Student: What does the starting design look like, and how does it sit on its target, a DNA-binding helix-turn-helix (HTH) domain-containing protein from Vibrio?

Target: MIIKTEKIEVTTLHEAMIFFRGNQSQAAIKLAVNRGTLRKYLSNGGKQLVRVHRDEFSEIASLELING

Starting minibinder: MALVQAAIDIIMDLIRLATITGKISLLYIALKITNSLLNYLKKEEKKLKGEKTKEKEEVDDLVDDVELIKQIIQTKIEEAKAALASGAGGSHHQ

Folding the sequences together gives this model.
């Protein structure tokens, strides 16, 4: 039996944008939204929280907005 | 457009260094470079006015990306100013 605890990695949308070097197209892909939707989220100041999902190589696989 | 990407890389490195060091002056340097880059990109965008090419779309997206970078820097400057204000006045307390 293998028991794994999931670690939740959280950052802000602004900090996520720093990881993507300001590239909204790349960030939108990881959030599974189009660029225009991402712009709307960012217009709120970018302090929304995002959960970071990483693959087995520790690369960012996806982002998930969790600020509600 | 390779020079634009290099400028963005420099700007993002300055932001990261400012965070590590706490030096607000690095954020102001990053802001100055960002404003210069944005002015350059807006001139390029004007040259492509009325065109329906991938190049115009890429420049428009770059302008939008660099405007976001400017916003991020300004937010970090305001946060750094707020932190300094809350920490001010420690030098004379017993």
């Amino acid at each position: 039996m293998i028991i794994k605890t999931e670690k939740i990695e959280v950052t802000t949308l602004h900090e996520a944008m720093i990881f993507f070097r300001g590239n909204q197209s790349q960030a939108a892909i990881k959030l599974a939204v189009n660029r225009g939707t991402l712009r709307k989220y960012l217009s709120n100041g970018g302090k929304q929280l995002v959960r970071v999902h990483r693959d087995e190589f520790s690369e960012i696989a996806s982002l998930e907005l969790i600020n509600g | 457009m390779a020079l634009v990407q290099a400028a963005i890389d420099i700007i993002m490195d300055l932001i990261r260094l400012a965070t590590i060091t706490g030096k607000i002056s690095l954020l102001y340097i990053a802001l100055k470079i960002t404003n210069s880059l944005l002015n350059y990109l807006k001139k390029e965008e004007k040259k492509l006015k009325g065109e329906k090419t991938k190049e115009k779309e890429e420049v428009d997206d770059l302008v939008d990306d660099v405007e976001l970078i400017k916003q991020i820097i300004q937010t970090k400057i305001e946060e750094a100013k707020a932190a300094l204000a809350s920490g001010a006045g420690g030098s004379h307390h017993q």

Tutor: Every structure and outcome here is computed, and none is measured. From the binder's first helix, Asp9 and Asp13 form salt bridges with target Arg21, while Met12 rests against target Ile18 and Arg21. On its third helix, Asp61, Asp64 and Asp65 pair with target Arg35, Leu68 and Ile72 cover a largely nonpolar patch, and Lys76 pairs with target Glu15.

Student: What do the binder mutations M12I/K46E do?

Tutor: Predicted affinity increases, making this the current lead. Ile12 keeps methionine's contact with target Arg21 but gives up Ile18. Position 46, on the second helix, has no lasting target contact either way. The contacts don't explain the gain, and neither mutation can be credited alone.

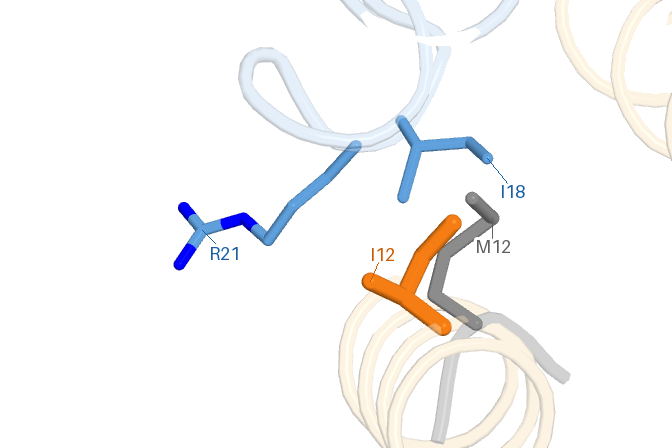
M12I beside target Ile18 and Arg21, with the old side chain gray, the new one orange and target residues blue. These views use one predicted model apiece and draw its polar contacts as dashes; the description keeps to bonds found in a majority of the models.

Student: And I8M/I15V/D65N?

Tutor: Predicted binding is weaker. Positions 8 and 15 only graze the target, before and after. Asn65 still hydrogen-bonds to target Gln24, but being neutral it loses the salt bridge to Arg35, and binder Asp64 loses its own as well. That lost charge pairing is a plausible cause.

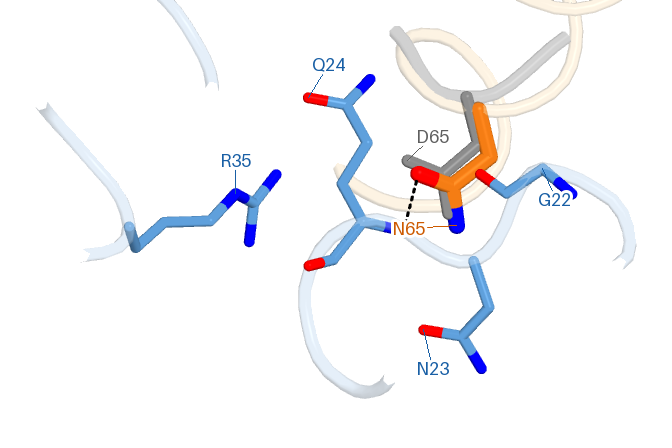
D65N with target Gly22, Asn23, Gln24 and Arg35.

Student: What about I12F/I69V/K76Y?

Tutor: The modelled interaction gets much weaker. Phe12 adds contact with target Ile18, but the shorter Val69 hardly reaches target Gly22. Tyr76 trades the salt bridge to target Glu15 for a hydrogen bond and also leans on Ile18, which binder Ile72 no longer covers. The new rings may be crowding it out.

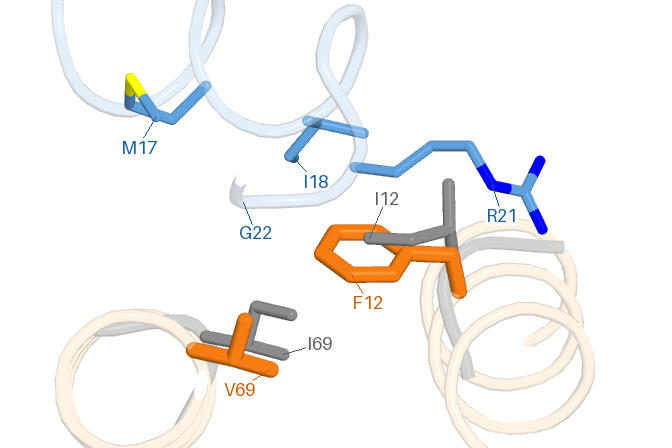
I12F and I69V with target Met17, Ile18, Arg21 and Gly22.

Student: How does Q5F/D64N/I72Y fare?

Tutor: It is a far poorer predicted binder, with no reliable placement on the target. In the current lead, Gln5 brushes target Arg21, Asp64 pairs with Arg35 and Arg39, and Ile72 sits against His14 and Ile18. Lost charge or added bulk could each be responsible.

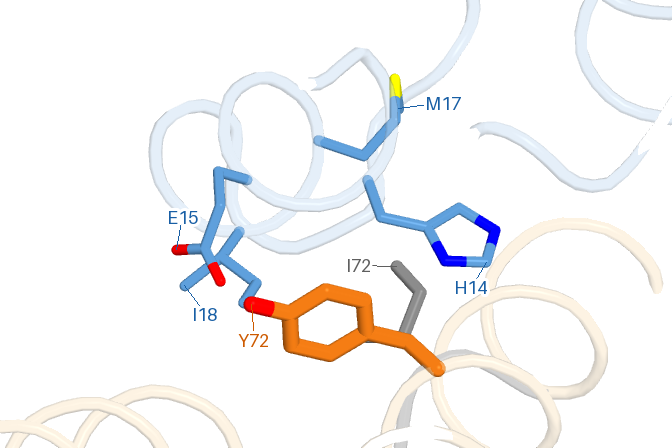
I72Y laid onto the earlier design's pose, with target His14, Glu15, Met17 and Ile18.

Student: And Q5F/D64Y?

Tutor: Predicted affinity again decreases sharply, and the binding position is uncertain even with Ile72 intact. Both candidates remove the acid facing target Arg35 and Arg39, which suggests it matters. Both also carry Phe5, however, so the blame stays unresolved.

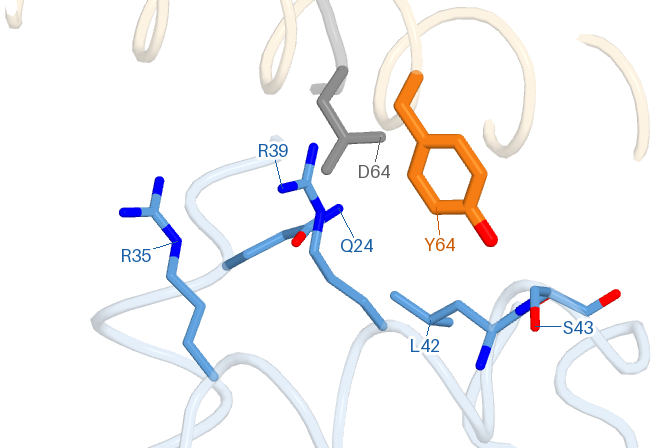
D64Y with target Gln24, Arg35, Arg39, Leu42 and Ser43.

Student: What happens with D61N alone?

Tutor: It is expected to enhance affinity, and it joins the current lead. Asn61 keeps the packing and backbone hydrogen bond with target Arg35, and replaces the salt bridge with another hydrogen bond. With binder Asp64 and Asp65 already serving that arginine, a neutral amide may ease repulsion among the acids.

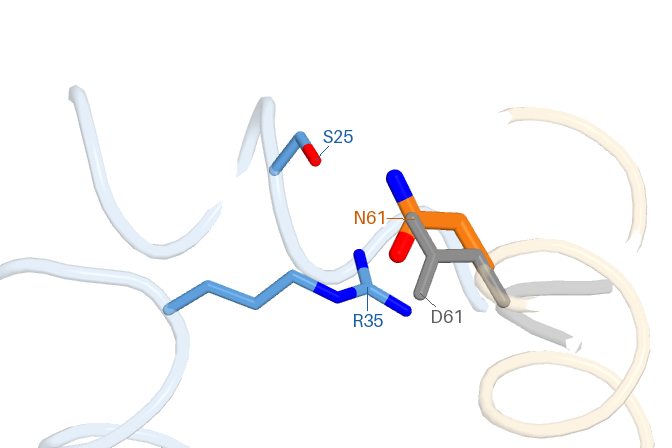
D61N with target Ser25 and Arg35.

Student: What about I8V?

Tutor: Predicted binding is essentially unchanged, so Ile8 stays. Either side chain only skims target Arg21, so trimming a methyl group probably costs little.

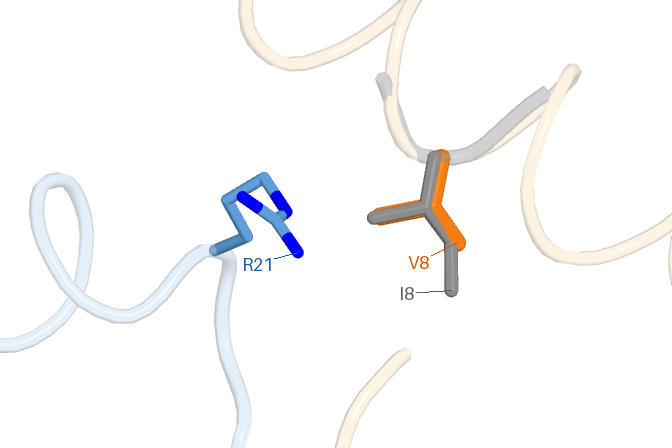
I8V with target Arg21.

Student: And E79W?

Tutor: Predicted affinity decreases. Glu79, on the third helix, forms a salt bridge with Lys47 in a target loop. Tryptophan finds no stable contact, so it appears to surrender a charge pair for nothing.

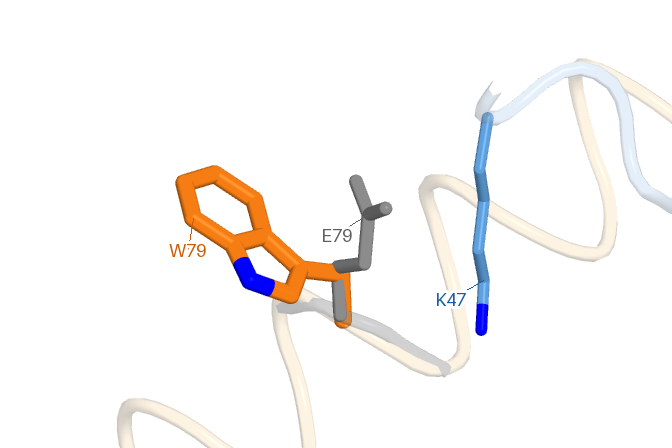
E79W with target Lys47.

Student: What does N61D/L68S/I72T do?

Tutor: It is expected to reduce affinity greatly, and no dependable pose emerges. Leu68 normally lies against target Met17, Gln24 and Leu42, and Ile72 against His14 and Ile18. Small polar side chains would cover that surface poorly. Earlier designs dock with Asp61, so these two are likelier causes than the reversion.

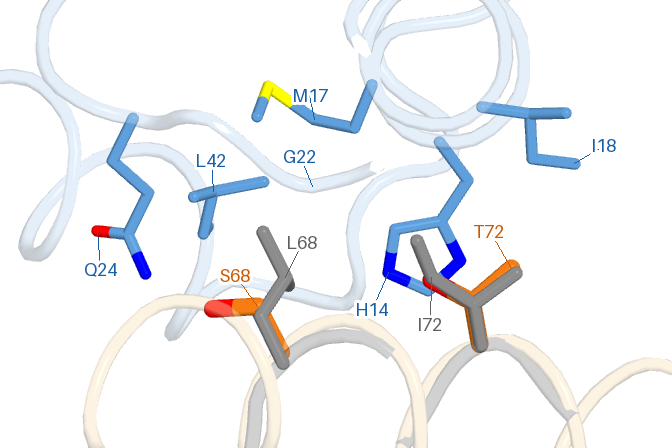
L68S and I72T laid onto the earlier design's pose, with target His14, Met17, Ile18, Gly22, Gln24 and Leu42.

Student: How about T19D?

Tutor: The modelled interaction stays about the same, and the mutation is not kept. Thr19, on the first helix, has no lasting target contact. Aspartate puts a negative charge near target Glu15, with no evident penalty.

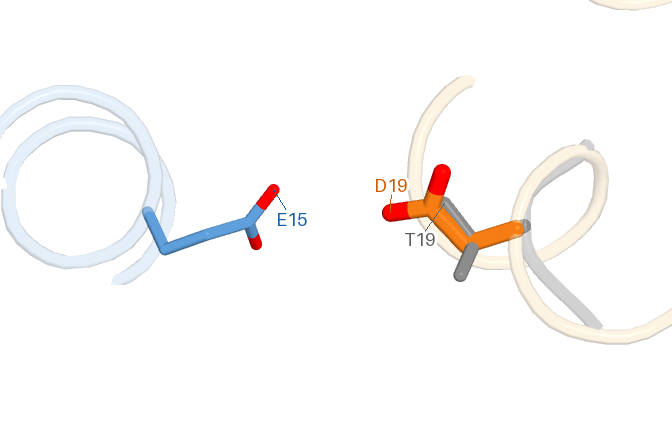
T19D with target Glu15.

Student: And T19D/D64E/T75S?

Tutor: This is a better predicted binder, and all three mutations enter the current lead. Glu64 retains aspartate's salt bridges to target Arg35 and Arg39 and its backbone hydrogen bond to Gln24. Ser75 touches target His14 more lightly than threonine, and Asp19 again lies near Glu15. Glutamate's longer reach might suit the arginines, but the contacts show no clear gain and that mutation is not isolated.

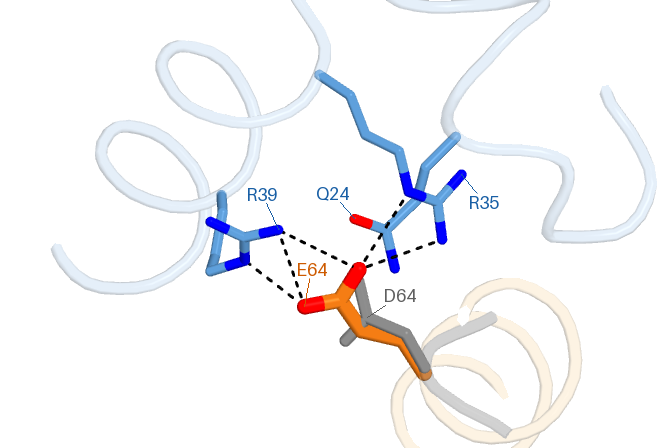
D64E with target Gln24, Arg35 and Arg39.

Student: What comes of L68Y/I69L/K76E?

Tutor: Predicted binding is far weaker. Tyr68 holds on to target Met17 and Leu42 but loses Gln24, and Leu69 draws back from Gly22. Glu76 hydrogen-bonds to target His14, but the charge reversal removes the salt bridge to Glu15. Any of these losses could contribute.

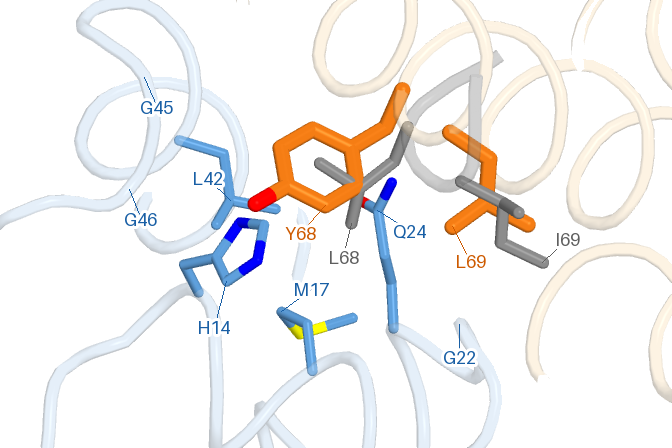
L68Y and I69L with target His14, Met17, Gly22, Gln24, Leu42, Gly45 and Gly46.

Student: What about I8Y/R16V/I72L?

Tutor: Predicted affinity decreases steeply. Tyr8 gains a hydrogen bond to the backbone of target Arg21, while Val16 loses arginine's faint contact with target Phe19. Leu72 keeps target His14 but loses Ile18. Leucine is as nonpolar as isoleucine but branches differently, so shape may matter here, though the other mutations cloud that reading.

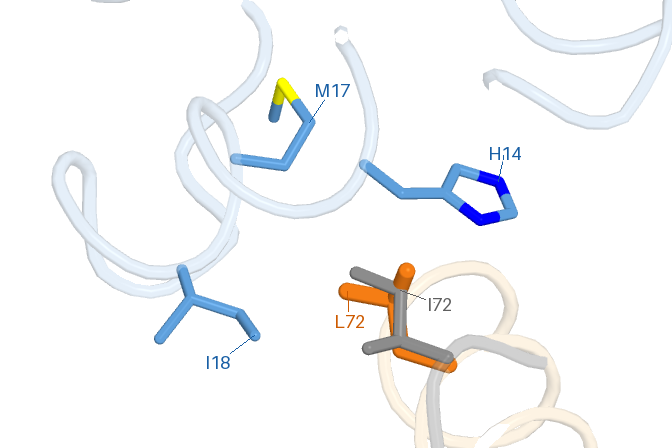
I72L with target His14, Met17 and Ile18.

Student: And I72Q by itself?

Tutor: The modelled interaction gets much weaker, and the binder has no convincing docked position. This time the effect belongs to position 72 alone. A flexible polar amide is probably a poor substitute for isoleucine's compact hydrocarbon against target His14 and Ile18.

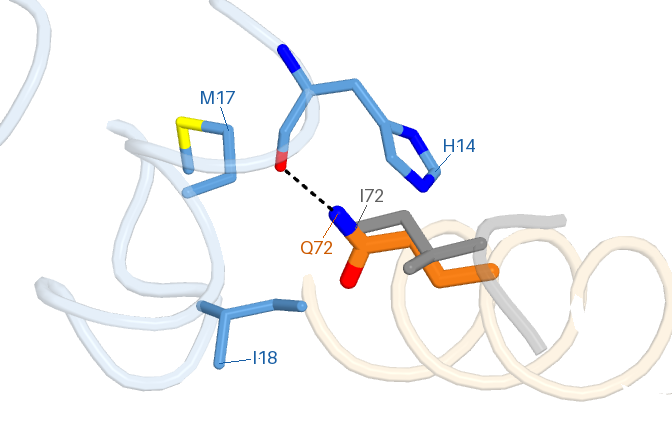
I72Q with target His14, Met17 and Ile18.

Student: What does Q5D do?

Tutor: Predicted affinity hardly moves, so Gln5 remains. Glutamine just brushes target Arg21, and the shorter aspartate makes no persistent contact. An opposite charge seems to help little unless it reaches its partner.

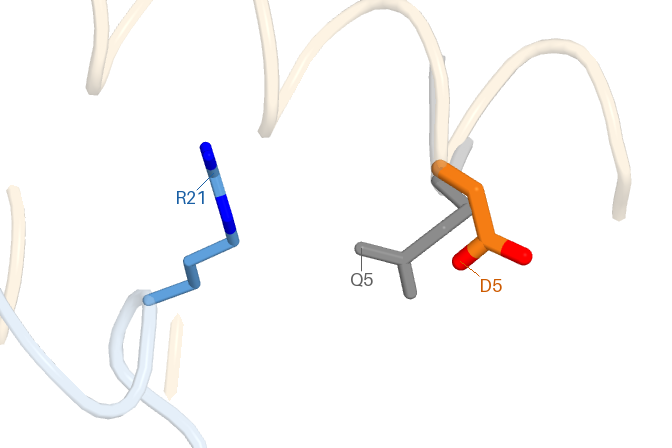
Q5D with target Arg21.

Student: How does R16F/N61G/L68Y turn out?

Tutor: It is a much poorer predicted binder, and its placement is unreliable. Phe16 replaces a side chain at the fringe of the interface. Gly61 removes the amide facing target Arg35 and may loosen the helix, while Tyr68 puts a ring where leucine fits against target Met17, Gln24 and Leu42. Their separate effects are unknown.

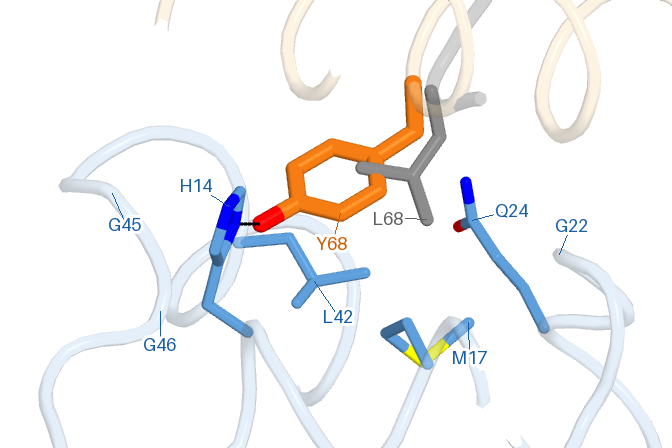
L68Y laid out with target His14, Met17, Gly22, Gln24, Leu42, Gly45 and Gly46.

Student: And N61Y/E79R?

Tutor: The pair is expected to reduce affinity. Tyr61 still rests on target Arg35 but lacks asparagine's hydrogen bonds, which may account for the drop. Position 79 only exchanges a glancing contact with target Lys47 for one with Glu15.

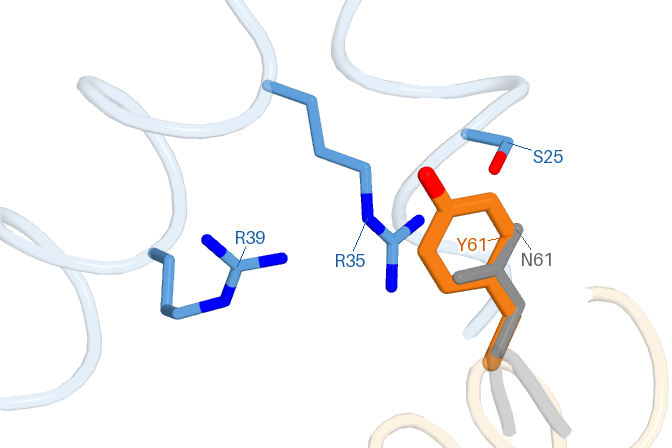
N61Y with target Ser25, Arg35 and Arg39.

Student: What about I15F/D65E/E79Q?

Tutor: Predicted binding is much weaker. Phe15 gains packing on target Glu15 and Ile18, and Gln79 leaves Lys47. Glu65 stays against target Gly22 and Asn23 but loses the hydrogen bonds to Gln24 and the salt bridge to Arg35. Binder Asn61 also loses its hydrogen bonds to Arg35, while binder Gln5 and Ile69 gain contact with Arg21. The longer acid or the new ring may be shifting the binder away from its polar network.

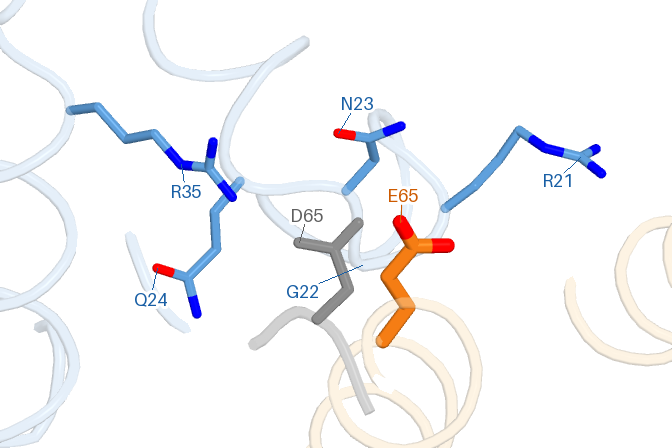
D65E with target Arg21, Gly22, Asn23, Gln24 and Arg35.

Student: Which design is best overall?

Tutor: The one carrying M12I/T19D/K46E/D61N/D64E/T75S. Its predicted binding is far stronger than the starting design's, and its interface is modelled with confidence.

Final minibinder: MALVQAAIDIIIDLIRLADITGKISLLYIALKITNSLLNYLKKEEEKLKGEKTKEKEEVDNLVEDVELIKQIIQSKIEEAKAALASGAGGSHHQ

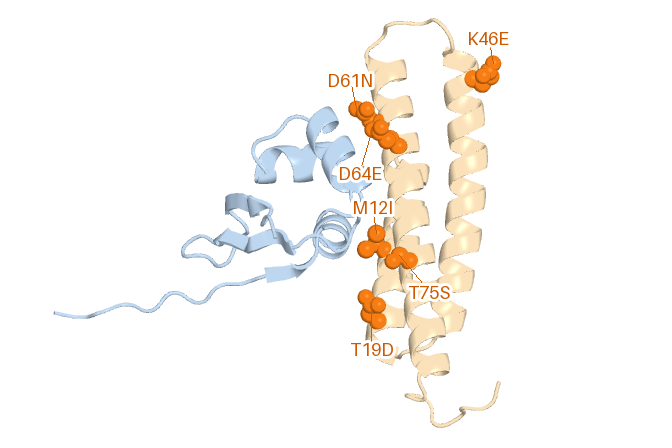
The whole final complex, with the target pale blue, the binder pale orange and side chains that differ from the start as orange spheres.

Student: So what does this target want from a binder?

Tutor: The predictions favor a third helix that combines snug nonpolar packing with well-placed polar groups. Binder Ile72 against target His14 and Ile18 has the most direct support, alongside binder Leu68 against Met17, Gln24 and Leu42, and binder Ile69 against Gly22. Around target Gln24, Arg35 and Arg39, they favor a neutral amide at binder position 61, an acid at 64 and the short aspartate at 65. Binder Lys76 and Glu79 complement target Glu15 and Lys47, while Asp9 and Ile12 on the first helix hold target Arg21.

The predictions argue against polar or aromatic replacements at 68 and 72, removing the charges at 64, 65, 76 or 79, and lengthening the acid at 65. Most of those warnings rest on combined mutations, so they are less certain than the single changes at 72 and 79. Small changes at the peripheral positions 5, 8 and 19 make little predicted difference on their own.